The target was a phage tail assembly chaperone from Acinetobacter tandoii, possibly a single domain of it.

Target sequence: MNTANAIALPNLASLFLAAADNREIETHEIEGLGKVGIKKLSIAARDEWVASEKHSTICLLQNAVCDPDTGSLVLKEIELERLKELPTTIVDSLIEKIFKHNGMKTVKDLREEQQSEELKNSKADQS

Starting nanobody (VHH), numbered sequentially along the chain: QVQLVESGGGSVQPGGSLRLSCVVSGYTSSIKTVGWFRQVPGKGLEWVSGIPRNLGYVYYADSVKGRFTISQDNAKNTVYLQMNSLKPEDTAMYYCAASGEYPYGGTDYDYWGKGTQVTVSS

Modelled complex:
Amino acid sequence: MNTANAIALPNLASLFLAAADNREIETHEIEGLGKVGIKKLSIAARDEWVASEKHSTICLLQNAVCDPDTGSLVLKEIELERLKELPTTIVDSLIEKIFKHNGMKTVKDLREEQQSEELKNSKADQS
Amino acid sequence: QVQLVESGGGSVQPGGSLRLSCVVSGYTSSIKTVGWFRQVPGKGLEWVSGIPRNLGYVYYADSVKGRFTISQDNAKNTVYLQMNSLKPEDTAMYYCAASGEYPYGGTDYDYWGKGTQVTVSS
């Protein structure tokens, strides 16, 4: 162990590696499944999803759905054809949680942001 | 079978606005995402915006963020693209597309409209 790492603040590169290794997980109780982890997408996973020419839904599931305790991406070990058999209600619920966890904006979010800006810029008699 | 019909294209000067409509008909209950793409002649297809219908999220390409707004009226099975602050580089044939999946900027879309022309010129 070199002296800088043992005694001083970790170097910046090590902090980036730790962030990559410890992507944030949210735990959710999913009807029919129990506790399921939703992991932040890596840059590589987002690039894969953005580039998908087919099976974009399964791409998201395999790169975000994890064991809540270990963080293991458990759906990567399941064959595509078996994942296609998942109920749509479960899939839609998981996709919504993946979107929320990764900071995607809803129409409501954007409308509220725009209305708040308009109120700030409007006359003092707003009520 | 699903059919998509775009409308609302036309010619405007730089800084102008247009609203595109995409009417989705047929077996629409299977459609999870609607997106807008555009193509300049001689260039590849460029993704513009997307909306996963029942989740309330919206996506935009960086080149249009802040200027374009995607929205929908599910009662009319219609998706809109409000285009403000138009620039000459927005000139393209605009296509709506529908997917039974959750694509972002890729081409995982099963159904495509025939397009509507948008021309922005001084």

Every structure and outcome described here came from computational prediction, and no binding was measured.

The first mutant, Y102F/Y104V, was predicted to bind far more weakly than the starting design, which served as the initial reference. In CDR3, Y102 had packed on target T57, I95 and F99 and hydrogen-bonded to target D92, while Y104 had hydrogen-bonded to target R46 and lain against W49, V50 and M104. The swaps removed both hydroxyls and one ring, either of which may have mattered, and the mutant could not be placed reliably.

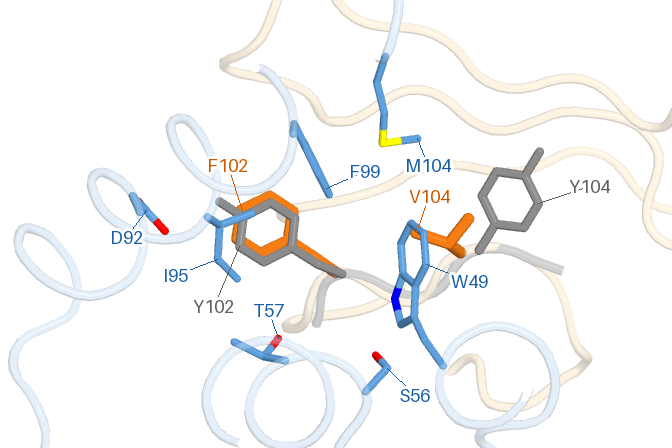
Y102F/Y104V overlaid on the reference pose near target W49, D92, I95 and F99, with old side chains gray, new ones orange and target residues blue. These views use one predicted model apiece and draw its polar contacts as dashes; only those that persist from model to model count as bonds in the text.

Y102F/G105S was also predicted to be strongly deleterious and gave no dependable pose. Binder G105 had only grazed target V50, but a glycine can permit a loop shape that serine disfavors. Loss of the Y102 hydroxyl, a plausible partner for target D92, was common to both mutants, although it was not tested alone.

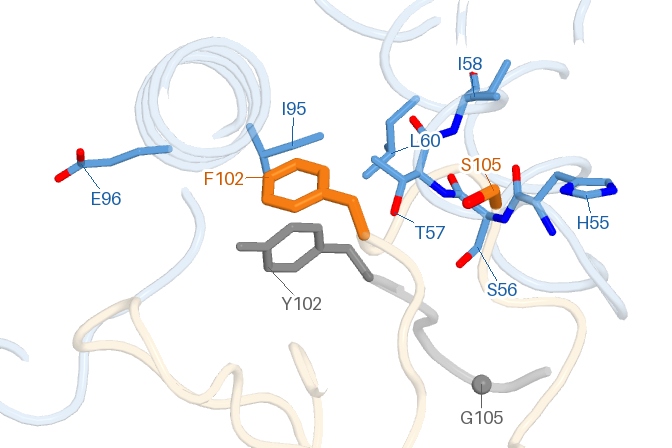
Y102F/G105S overlaid on the reference pose, with target S56, T57, L60 and I95.

The CDR2 pair L55F/Y57F was predicted to bind more tightly and became the reference. Binder L55 had touched target I95 and F99, and the larger F55 extended along that helix to D92 and E96 as well. Binder F57 gave up the tyrosine's hydrogen bond to the target E96 backbone and its contact with K105, but kept F99, M104 and T106 and added K100. Broader packing may have outweighed these losses and that of the contact between binder Y104 and target M104.

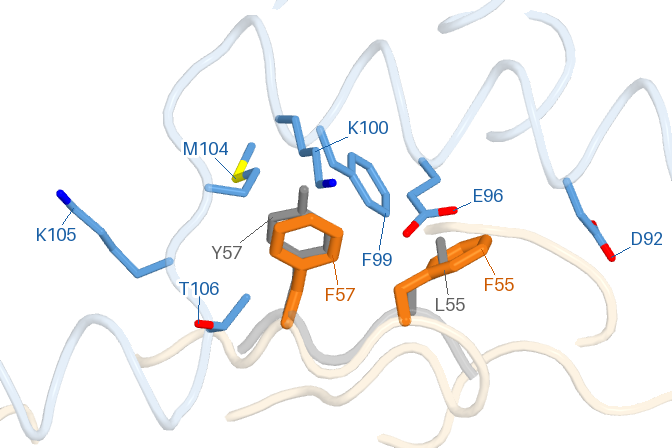
L55F/Y57F with target D92, E96, F99, K100 and M104.

F55L/T107S was predicted to be about neutral, so the reference stayed. The restored leucine covered target I95, E96 and F99 but not D92. In CDR3, T107 had shared a backbone hydrogen bond with target S52, whereas serine only brushed V50 through E53, and binder Y102 and Y104 also shed some contacts. These losses did not explain the unchanged outcome, which suggested that a ring at binder position 55 was not essential.

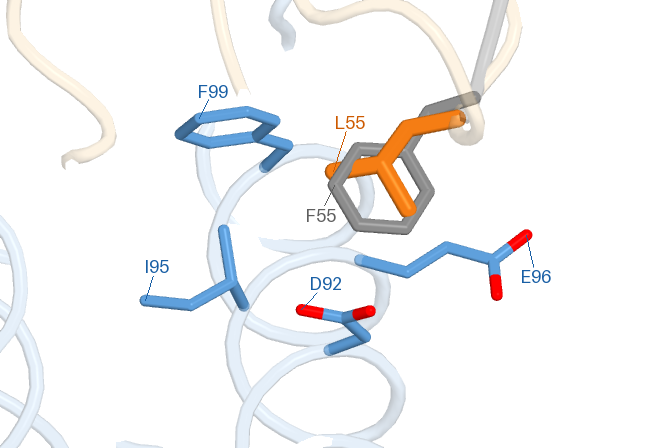
F55L beside target D92, I95, E96 and F99.

For F55R/G56K, the prediction was much weaker binding, with no trustworthy pose. Arginine might have paired with target D92 or E96, but it replaced a ring that also covered the nonpolar I95 and F99. Binder G56 had made a backbone hydrogen bond with target V107, and a lysine there may have crowded that close approach.

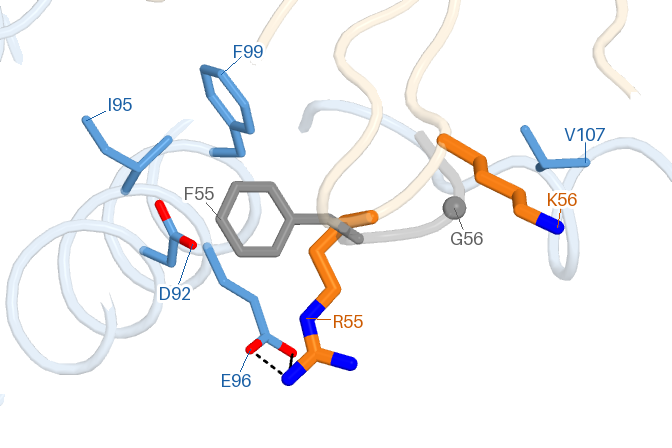
F55R/G56K with target D92, E96, F99 and V107.

E101T/D108T was predicted to be highly deleterious, and its position on the target was uncertain. Binder E101 had packed on target H55 and hydrogen-bonded to the backbone and side chain of T57. Binder D108 had lain along target E53 and K54, bonding to the H55 backbone and to S56. Carboxylates are good acceptors for exposed backbone amides where a loop enters a helix, and short, neutral threonines probably could not substitute.

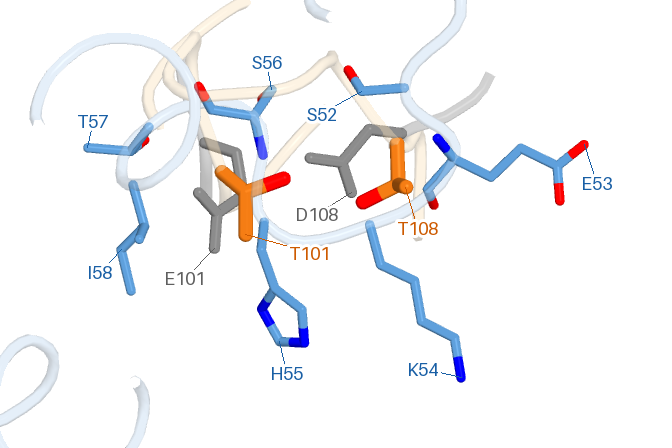
E101T/D108T overlaid on the reference pose along target E53 through T57.

F55H/Y104E was predicted to bind far more weakly. Binder H55 gained a hydrogen bond to the target D92 backbone but lost I95 and F99, while binder E104 formed a salt bridge with target R46 and kept W49 but lost V50. Binder F57 and Y59 picked up target E96 and W49, respectively. The new polar bonds apparently did not repay the nonpolar cover given up by the swapped residues.

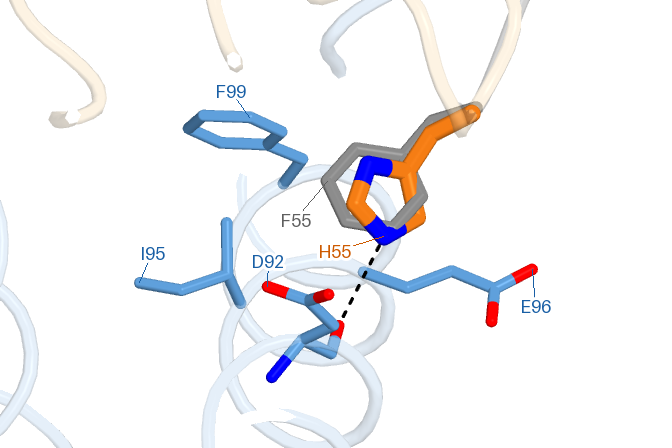
F55H beside target D92, I95, E96 and F99.

A large loss in binding was predicted for F55R/F57L, which had no credible pose. The two binder rings had both rested on target F99, with F57 also reaching K100, M104 and T106. Replacing them with a charged chain and a smaller aliphatic one probably disrupted this shared patch, though neither swap could be singled out.

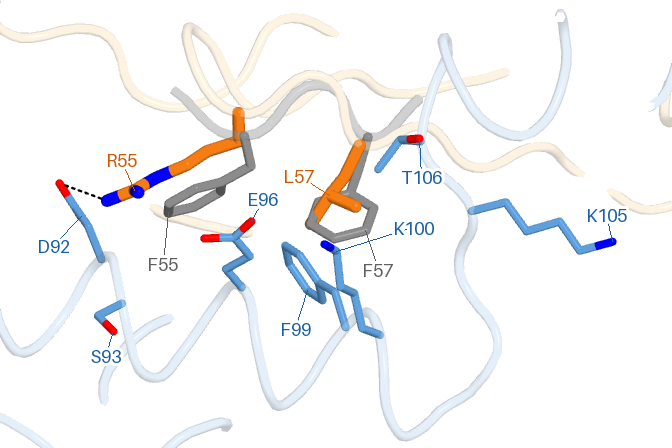
F55R/F57L with target D92, E96, F99, K100 and T106.

Y59L/P103I was predicted to be severely deleterious, and no reliable complex emerged. In CDR2, Y59 had packed on target F99 and M104, a surface that leucine may cover less well than a flat ring. Binder P103 had only skimmed target W49 and S56, but its rigidity may have helped orient the neighboring CDR3 tyrosines.

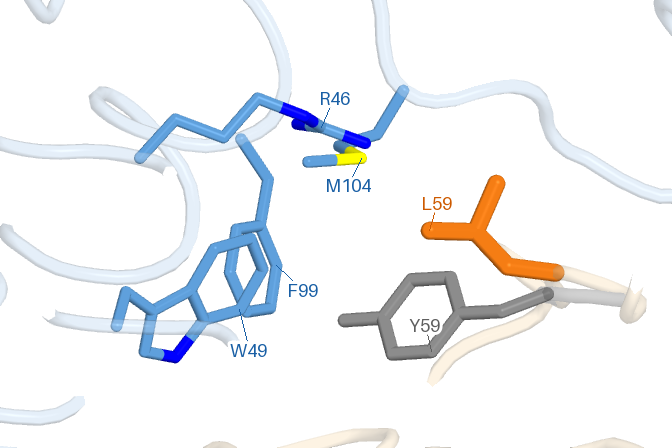
Y59L overlaid on the reference pose near target W49, F99 and M104.

The mutant N54H/G106W was predicted to bind much more weakly. Binder N54 had been at the fringe of target D92, and G106 had made a backbone hydrogen bond with target V50; neither replacement held a stable contact. Binder T107 rearranged its bonds to the target backbone at V50 and S52, and Y104 bonded to target R46. Tryptophan may have been too bulky for this turn of CDR3, although the histidine could also have contributed.

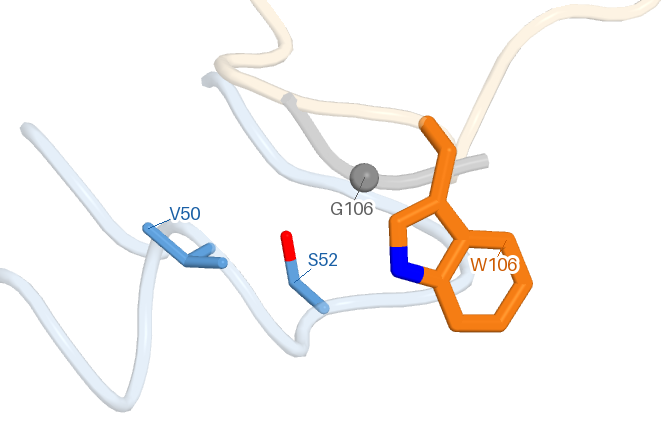
G106W near target V50 and S52.

Y104D/G105D was predicted to be strongly deleterious and could not be docked with certainty. It put adjacent negative charges where binder Y104 had covered target W49 and V50 and G105 had lightly touched V50. As with Y104E, the nearby target R46 did not rescue a mutant with an acid here, consistent with a need for the ring.

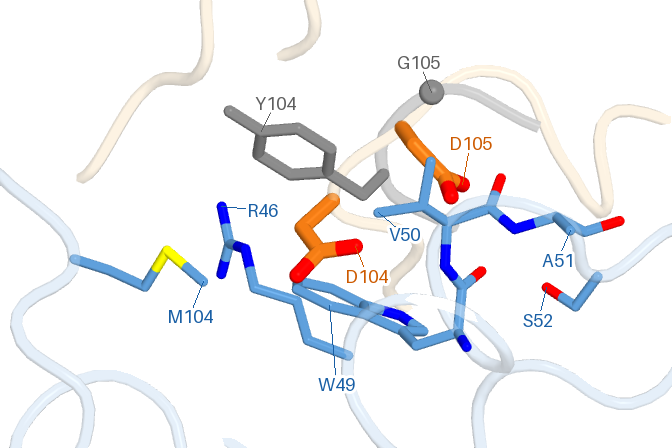
Y104D/G105D overlaid on the reference pose near target R46, W49 and V50.

F57Y/T107H was predicted to be beneficial and was carried forward as the reference, with F55 retained. The restored binder Y57 kept the phenylalanine's contacts, regained target K105 and hydrogen-bonded to the K100 backbone. Binder H107 traded the threonine's backbone bond with target S52 for packing on A51 and E53 and a hydrogen bond to E53. Together, these polar rings seemed to outweigh the loss of backbone bonds from binder Y102 and G106, and of Y59's packing on target F99.

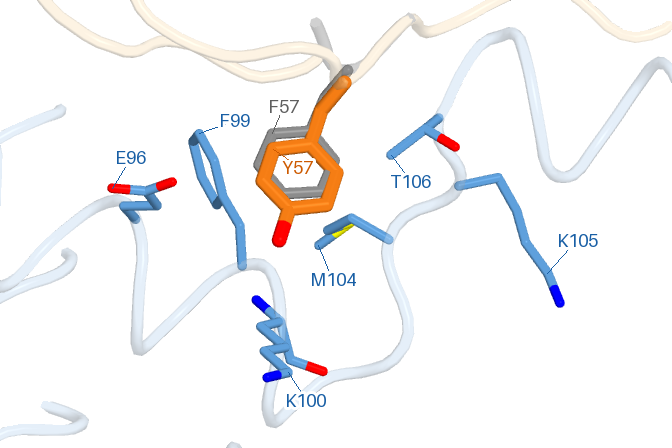
F57Y with target F99, K100, M104, K105 and T106.

Y57D/D108N was predicted to bind far more weakly, with no convincing pose. Aspartate removed the binder ring that spanned target F99, K100 and M104 through T106, and brought a charge close to E96. Asparagine preserved the size of binder D108 but replaced an acceptor oxygen with a donor group, which may have upset the bonds to target H55 and S56.

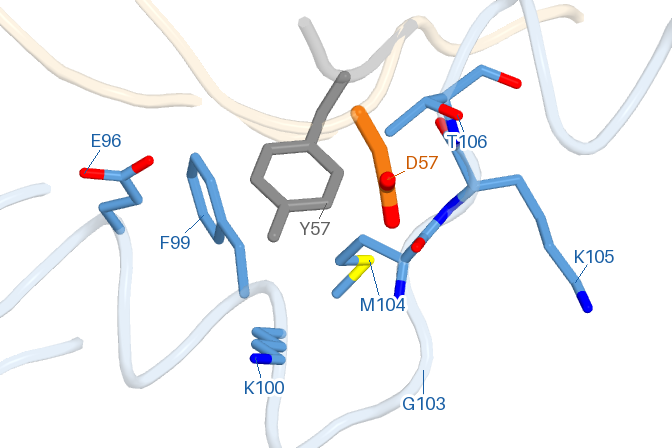
Y57D overlaid on the reference pose among target E96, F99, K100 and M104.

E101L/D108N was likewise predicted to be highly deleterious and left the pose unresolved. Leucine could not reproduce the hydrogen bonds from binder E101 to target T57, and D108 lost its charge beside target H55 and S56. As with E101T/D108T, removing both acids probably left this target loop without an anchor.

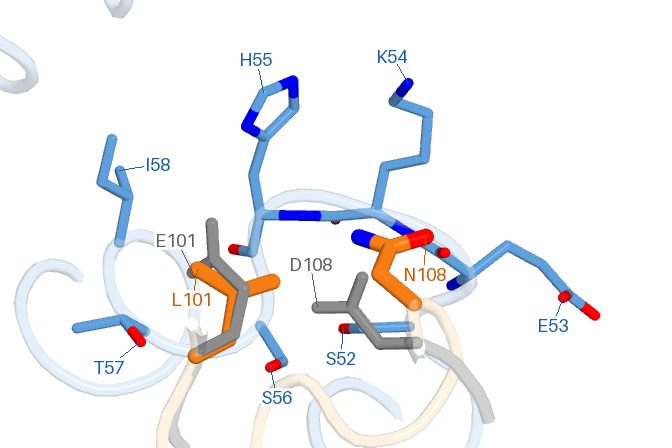
E101L/D108N overlaid on the reference pose along target E53 through T57.

Tighter binding was predicted for P52V/Y59F, and it took over as the reference. In CDR2, V52 packed on target F99 just as the proline had. Binder Y59 had by then been only loosely touching target W49, F99 and M104, whereas F59 packed on all of them, perhaps because a ring without a hydroxyl could settle closer to this nonpolar patch. Binder F55 meanwhile lost target I95 and F99. The gain could not be assigned to either swap alone.

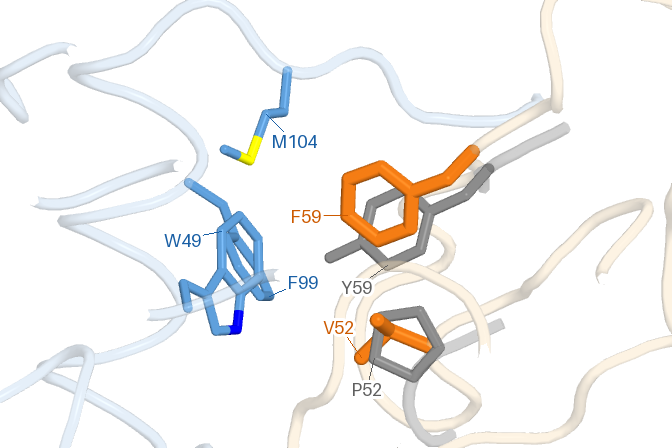
P52V/Y59F with target W49, F99 and M104.

F55Y/Y102K was predicted to bind much more weakly and yielded no dependable pose. The first swap added a hydroxyl to a binder ring now resting only on target D92 and E96. The second was the likelier cause: lysine might still reach target D92, but would poorly replace the Y102 ring against T57, I95 and F99.

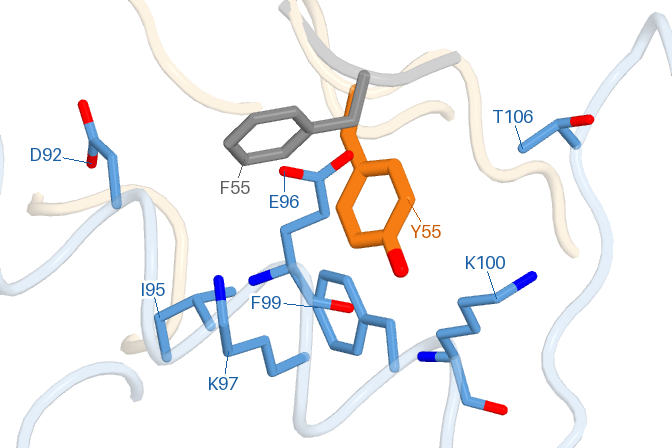
F55Y overlaid on the reference pose near target D92, I95, E96 and F99.

E101L/P103I was predicted to be deleterious. Binder L101 packed on target K54 but lost the glutamate's contact with H55 and its hydrogen bonds to T57, while I103 remained as peripheral as the proline. Binder D108 shifted a backbone bond from target H55 to K54, H107 lost its bond to target E53, and F59 slipped off target F99. The drop was smaller than for E101L/D108N, which suggested that D108 helped hold the loop, though the backgrounds and partner swaps differed.

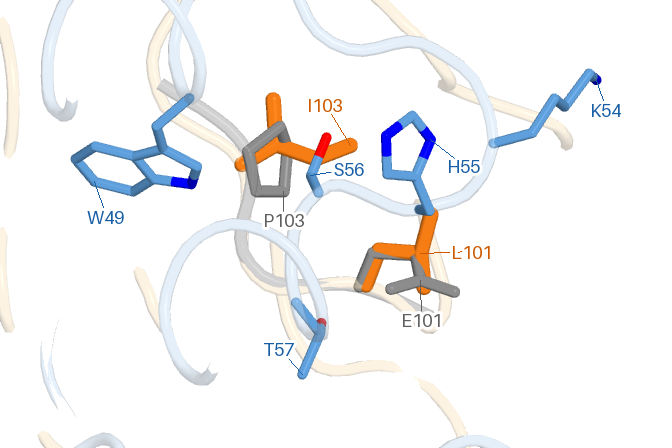
E101L/P103I with target W49, K54, H55, S56 and T57.

The best design overall carried P52V/L55F/Y59F/T107H, with position 57 back to its original tyrosine. It was predicted to bind far more tightly than the starting nanobody, and its modelled interface was confident.

Final sequence: QVQLVESGGGSVQPGGSLRLSCVVSGYTSSIKTVGWFRQVPGKGLEWVSGIVRNFGYVFYADSVKGRFTISQDNAKNTVYLQMNSLKPEDTAMYYCAASGEYPYGGHDYDYWGKGTQVTVSS

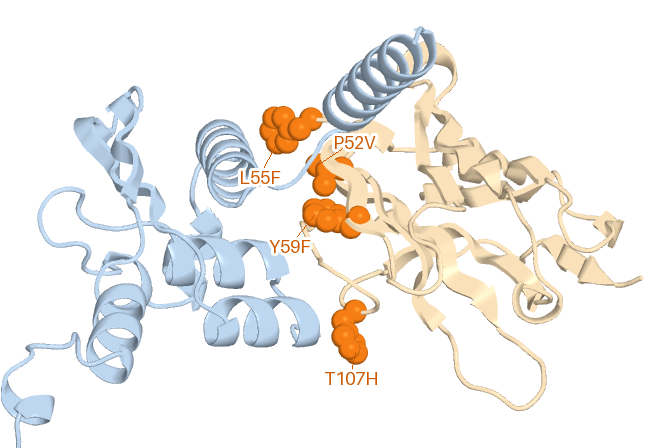
The whole final complex, with the target pale blue, the binder pale orange and side chains that differ from the start as orange spheres.

For this target, the predictions favored nonpolar and aromatic cover over W49, V50, I95, F99 and M104. In the binder's CDR2, that meant valine or proline at 52, phenylalanine or leucine at 55, tyrosine or phenylalanine at 57 and an aromatic at 59, with phenylalanine in the best design. In CDR3, it meant tyrosines at 102 and 104, whose rings packed while hydrogen bonds reached target D92 and R46.

Around that core, the predictions favored keeping the binder's acidic E101 and D108 against target H55 through T57, with H107 beside target E53. The final model also retained a salt bridge from K32 in CDR1 to target D92, and backbone bonds from binder G56 and V58 to target V107 and K105; K32 and V58 were never varied.

The predictions argued against charged replacements for the binder's rings, even near an opposite charge, against neutralizing E101 and D108, and against replacing P103 or the glycines at 56, 105 and 106. Because every mutant paired two swaps, these preferences remained inferences about individual positions.